Substitutions in a minibinder against a Zn-ribbon-containing protein

The target is a Pseudomonadota protein described as "Zn-ribbon-containing, possibly RNA-binding protein and truncated derivatives".

Target sequence: MRKSRGFHSITDSIAQDKSLSGLIQRANQLKKLNDELQLRLPAQVKGMCRLANIRGETAVFICYTQMEASKIRMYSRSILQIMQAEFKISVKKLQLKVELKH

Starting binder sequence: HPVYSKKELERLLKKLMRHIKKFFGKELTTKEKFREAVEEFLEERGALLDELQDNGVTDEDIDKLVEEVFNE

Structure prediction before any mutation:
Amino acid sequence: MRKSRGFHSITDSIAQDKSLSGLIQRANQLKKLNDELQLRLPAQVKGMCRLANIRGETAVFICYTQMEASKIRMYSRSILQIMQAEFKISVKKLQLKVELKH
Amino acid sequence: HPVYSKKELERLLKKLMRHIKKFFGKELTTKEKFREAVEEFLEERGALLDELQDNGVTDEDIDKLVEEVFNE
Repeated sequence: MRKSRGFHSITDSIAQDKSLSGLIQRANQLKKLNDELQLRLPAQVKGMCRLANIRGETAVFICYTQMEASKIRMYSRSILQIMQAEFKISVKKLQLKVELKH
Repeated sequence: HPVYSKKELERLLKKLMRHIKKFFGKELTTKEKFREAVEEFLEERGALLDELQDNGVTDEDIDKLVEEVFNE
């Protein structure tokens, strides 16, 4: 993950914009959840993916190569079980998106 | 959470970019630096990027919006 540009101070400005606040608050909540999840992922996939979103009972993860995608799919049940058991999140499927890092 | 159309997400994304431009304008003197700042924000908030993608906002759409906001 790249070093932040100090977006901490901009958060107050965005939070005052009521049209944006709901979308940004949810995104921030998921970012925080992902930070905690990263500490619990199986060692075999650490650093290869991140939780981007939860849509219904589907956990959406992002990775950067097809090799990473293949490895993450091998551990998908373990990842879902961690989310269910340790984070009490009702997810049943893992959707994986492969994005090229800029 | 609310369901957003592509148009609504593009409008909201432009508003977000304007906040970034306002806060970091002196540091973001080129379009490339501004684009990098927007991309960093979106990467840190993957749910926002996922919502954009799910509703048909492409990387090309985002690049266009970056240019529009940078030139305002």

Every structure and outcome here comes from computational prediction, and none has been measured.

Round 1. L49N and Q53L change the binder's third helix, where Leu49 grazes target Glu99 and Gln53 hydrogen-bonds to target Lys97 and Glu99. The pair scores below the starting design, which remains the reference, meaning the best design so far. Asn49 makes no lasting contact, and Leu53 only brushes Glu99. Losing the hydrogen bonds is a plausible cost, though either substitution could be responsible.

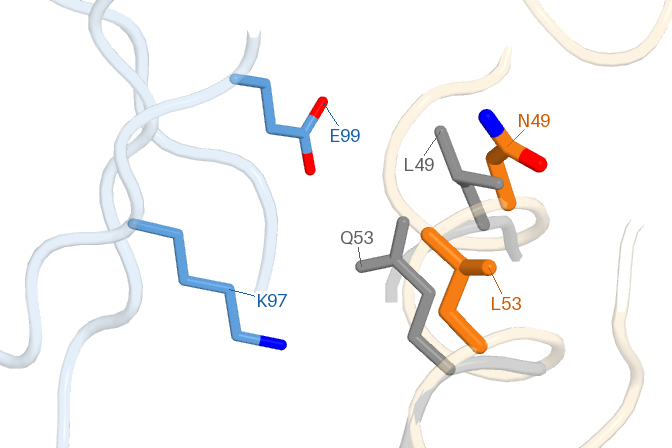
Q53L and L49N, with old side chains in gray, new ones in orange, and target Lys97 and Glu99 in blue. Here and below, any dashes link polar atoms that lie close in one sampled model; only those that persist from model to model count as bonds in the text.

Round 2. H1F replaces the binder's first residue, which rests against target Arg26. The variant scores level with the reference and is set aside. Phe1 touches target Leu23 as well as Arg26, but extra contact at this chain end seems to add little.

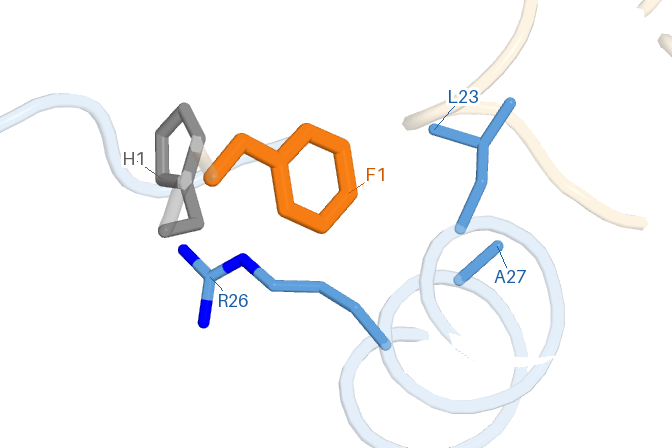
H1F beside target Leu23, Arg26 and Ala27.

Round 3. A47S alters the loop before the binder's third helix, where Ala47 touches target Ala27, Leu30 and Asn53 and shares a backbone hydrogen bond with target Ala52. It scores above the reference and is carried forward. Ser47 lies against target Ala27 and Lys31 and hydrogen-bonds to the Lys31 backbone. A small hydroxyl probably suits this spot by offering a bond that alanine's methyl group cannot.

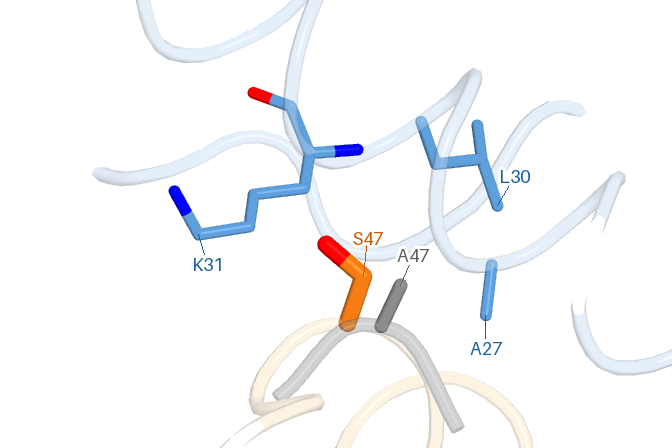
A47S near target Ala27, Leu30 and Lys31, with the old binder laid onto the new pose.

Round 4. K15M and E51W remove binder salt bridges, from Lys15 to target Asp17 and from Glu51 to target Arg26. Lys15 also hydrogen-bonds to target Ser19 and touches Leu20. The result is a near tie, so the reference stands. Met15 meets target Ser19 and Leu20, while Trp51 covers target Leu23, Arg26 and Leu30 and hydrogen-bonds to Asn53. The new contacts may offset the lost charge pairs.

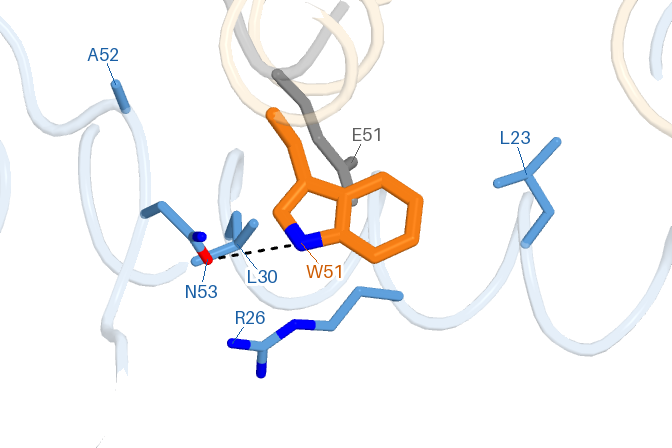
E51W among target Leu23, Arg26, Leu30 and Asn53.

Round 5. H19V falls in the binder's first helix, where His19 touches target Ile10 and Ile14 and hydrogen-bonds to Ser13. It scores about even with the reference and is not kept. The shorter Val19 reaches only Ile10, suggesting that histidine's hydrogen bond is dispensable.

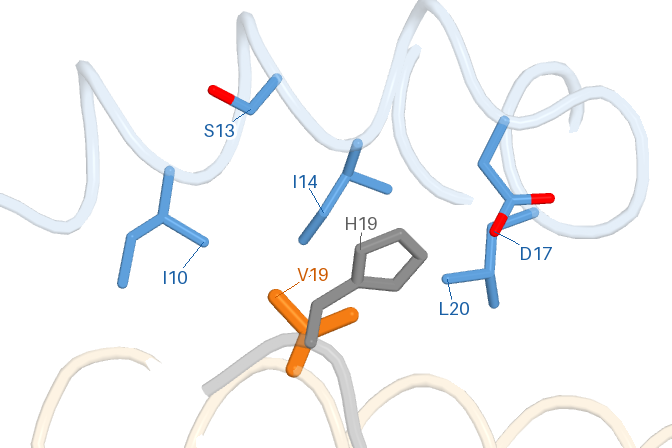
H19V facing target Ile10, Ser13 and Ile14.

Round 6. L12V shortens a first-helix leucine that nestles against target Ser19, Leu20 and Leu23. This variant scores below the reference. Val12 keeps only Leu20, and binder Glu51 loses its salt bridge to target Arg26. Valine is probably too short to span this largely hydrophobic patch.

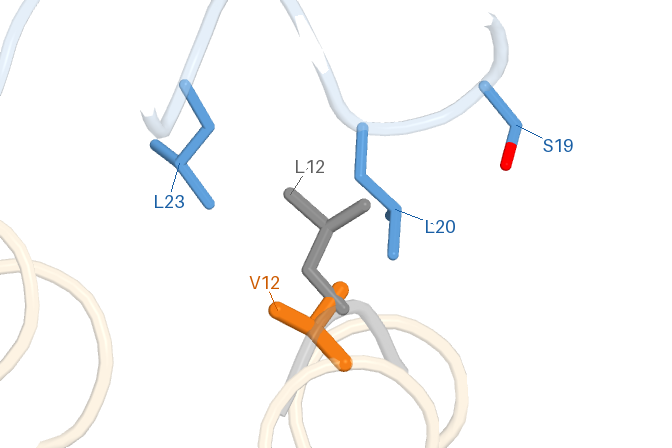
L12V opposite target Ser19, Leu20 and Leu23.

Round 7. H19I returns to the binder histidine that contacts target Ile10, Ser13 and Ile14. Scoring on a par with the reference, it is not adopted. Ile19 touches the same residues without the hydrogen bond, so nonpolar contact appears to be a fair exchange for it.

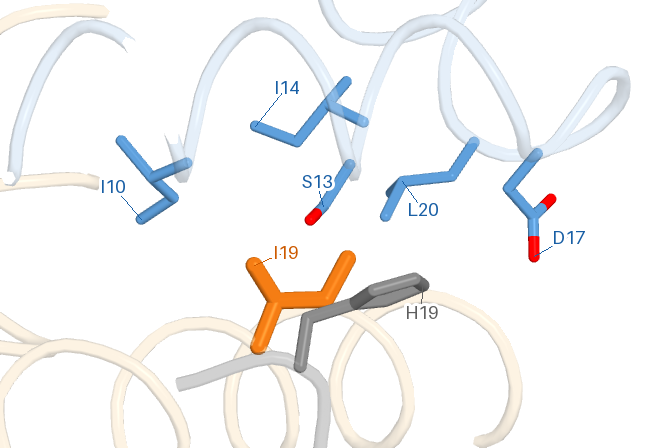
H19I alongside target Ile10, Ser13 and Ile14.

Round 8. E51W, now alone, replaces the binder glutamate paired with target Arg26. It scores level with the reference, and Glu51 stays. Trp51 again spreads over target Leu23, Arg26, Leu30 and Asn53, while binder Tyr4 loses touch with Leu23. The large ring may simply trade one set of interactions for another.

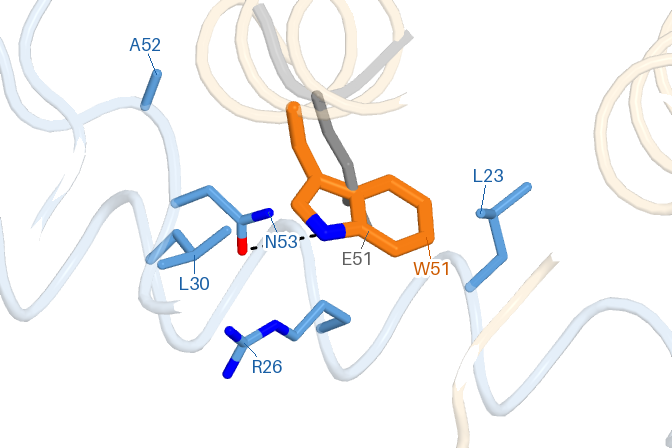
E51W with target Leu23, Arg26, Leu30 and Asn53.

Round 9. E40T changes the binder's second helix, where Glu40 leans on target Lys3 and Phe7. The score is essentially unchanged, and the reference holds. Thr40 has no stable partner on the target, which suggests that those contacts contribute little.

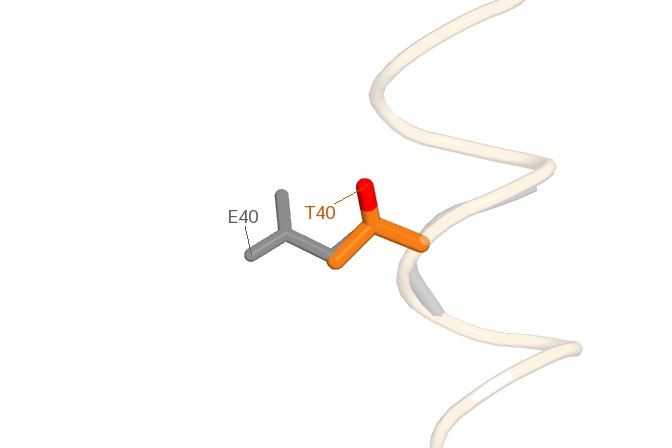
E40T with the old binder laid onto the new pose and no target residue near enough to draw.

Round 10. L12M and F24L both alter the binder's first helix. Leu12 contacts target Ser19, Leu20 and Leu23, and Phe24 contacts target Phe7 and Ile10. Together they score below the reference. Met12 keeps Leu20 and Leu23 but loses Ser19, and Leu24 makes no persistent contact. A preference for leucine's shape at position 12 would agree with round 6, but the two effects cannot be separated.

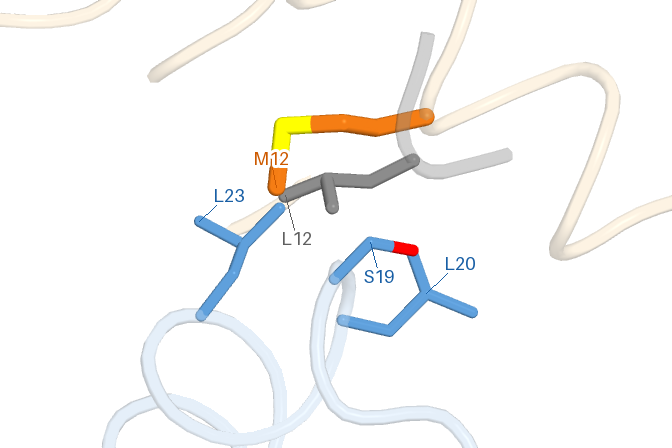
L12M next to target Ser19, Leu20 and Leu23.

Round 11. S47V replaces the binder serine that touches target Ala27 and hydrogen-bonds to the Lys31 backbone. Valine scores below the reference, so serine stays. Val47 reverts to alanine's contacts with target Ala27, Leu30, Ala52 and Asn53. Both nonpolar residues fare worse than serine, supporting the idea that the hydroxyl matters.

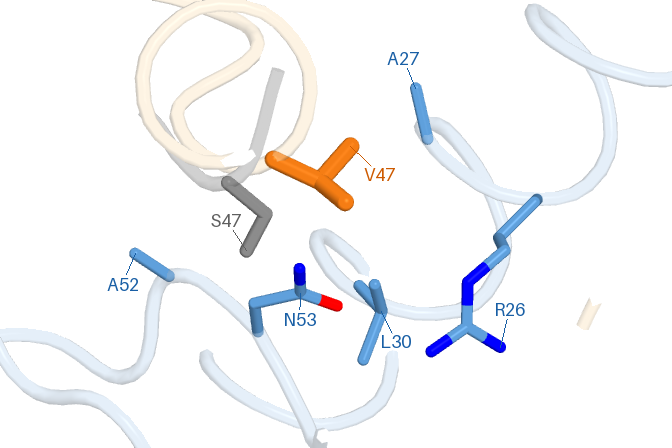
S47V near target Ala27, Leu30, Ala52 and Asn53, with the old binder laid onto the new pose.

Round 12. F23H and F24K replace neighboring aromatics in the binder's first helix. Phe23 touches target Ser9 and Ile10, and Phe24 touches target Phe7 and Ile10. The pair scores above the reference, and both are kept. His23 retains its predecessor's contacts and adds a hydrogen bond to the backbone of target His8, while Lys24 finds no consistent partner. The new bond may explain the gain, although neither substitution is tested alone.

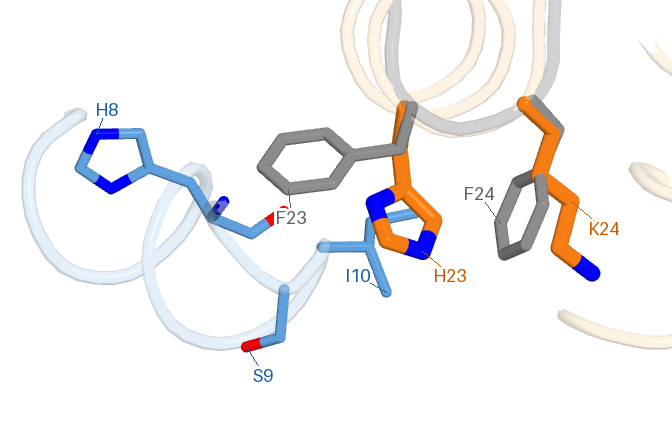
F23H and F24K by target His8, Ser9 and Ile10, with the old binder laid onto the new pose.

Round 13. R45Q changes a binder loop residue that touches target Ala27 and hydrogen-bonds to Asn28. It scores above the reference and takes its place. Gln45 meets target Ile24, and the pose shifts. The backbones of binder Gly46 and Ser47 now hydrogen-bond to target Asn28 and Ala27, respectively, and binder Leu9 reaches target Leu23, though some other contacts disappear. The benefit may come from reseating the loop more than from glutamine's own contact.

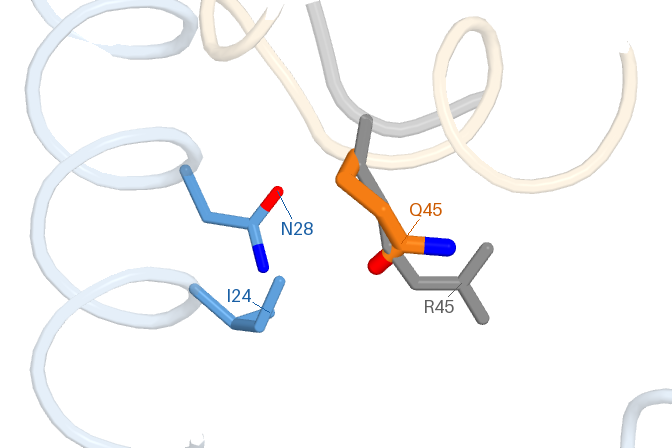
R45Q near target Ile24 and Asn28, with the old binder laid onto the new pose.

Round 14. H19I and E51I replace binder His19, now against target Ser13 and Ile14, and binder Glu51, still paired with target Arg26. This combination scores above the reference and is carried forward. Ile19 contacts target Ile10, Ser13 and Ile14, Ile51 contacts target Ala27 and Leu30, and binder His1 gains a backbone hydrogen bond with target Gly56. Better hydrophobic matching is a likely reason. H19I alone was neutral in an earlier reference, so the gain could reflect Ile51, the pairing or the changed pose.

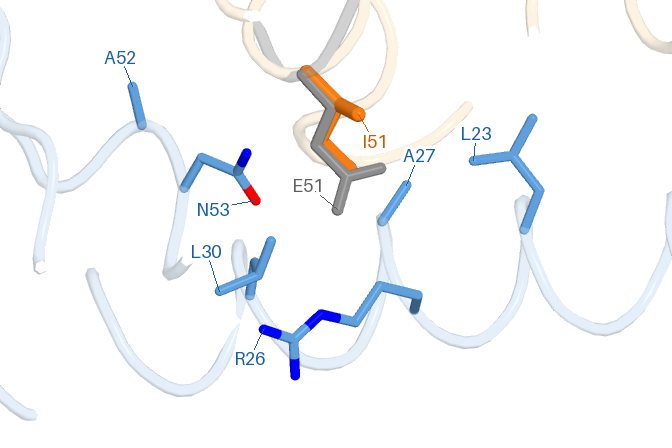
E51I among target Leu23, Arg26, Ala27 and Leu30.

Round 15. I20Y enlarges a first-helix residue that only skims target Ile10. The two designs score alike, and the reference is retained. Tyr20 settles against Ile10 while binder Phe41 moves from Ile10 to target Ile24, so contact seems mostly to be redistributed.

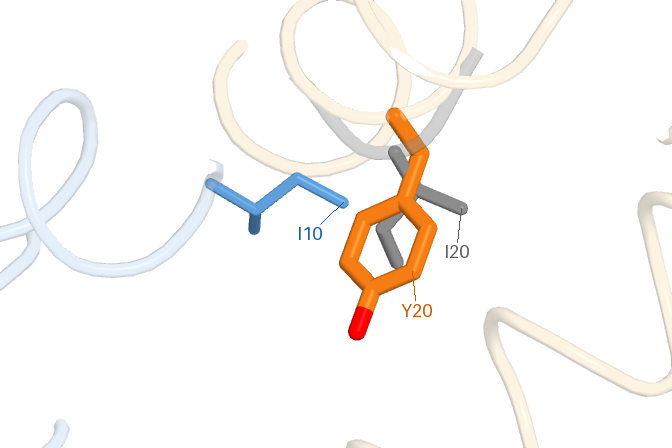
I20Y beside target Ile10.

Round 16. I19F and D54Q come together. Binder Ile19 touches target Ile10, Ser13 and Ile14. Binder Asp54, in the third helix, forms salt bridges with target Arg55 and Lys97, hydrogen-bonds to Asn53 and touches Val60. The pair scores far below the reference. Phe19 trades target Ile10 for Leu20, and Gln54 touches Val60 and Lys97 without the salt bridges or hydrogen bonds. Removing a negative charge from this basic patch is probably costly, though phenylalanine's bulk may contribute.

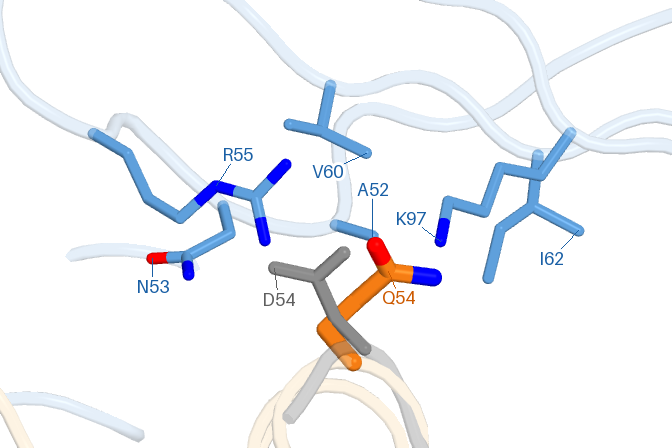
D54Q facing target Asn53, Arg55, Val60 and Lys97.

The best design is the reference from round 14, carrying H19I, F23H, F24K, R45Q, A47S and E51I. It scores far above the start, and its interface is predicted with confidence.

Final binder sequence: HPVYSKKELERLLKKLMRIIKKHKGKELTTKEKFREAVEEFLEEQGSLLDILQDNGVTDEDIDKLVEEVFNE

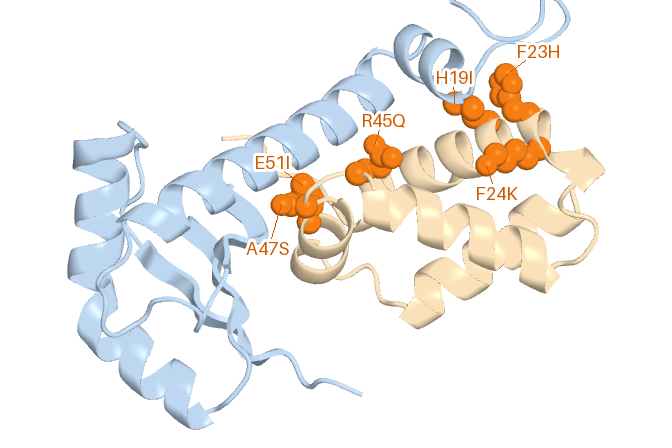
The final complex, with the target in pale blue, the binder in pale orange and side chains that differ from the start as orange spheres.

The predictions favor a binder that covers the target's hydrophobic helical surface, formed by Ile10, Ile14, Leu20, Leu23, Ala27 and Leu30, mainly with medium-sized aliphatic side chains. That means leucine at binder position 12 and isoleucines together at 19 and 51, supported by binder Leu16, Phe41 and Leu48, which were never varied. Larger aromatics at positions 1, 20 and 51 bring no predicted advantage.

Around that surface, the predictions favor well-placed polar groups on the binder: serine at 47 for the target Lys31 backbone, glutamine at 45 in the same loop, and aspartate at 54 facing target Arg55 and Lys97. Histidine at 23, which reaches the target His8 backbone, is favored together with lysine at 24. The clearest thing to avoid is valine at 12 or 47. The pairs L49N with Q53L, L12M with F24L, and above all I19F with D54Q are also disfavored, although each member's share of the loss remains uncertain.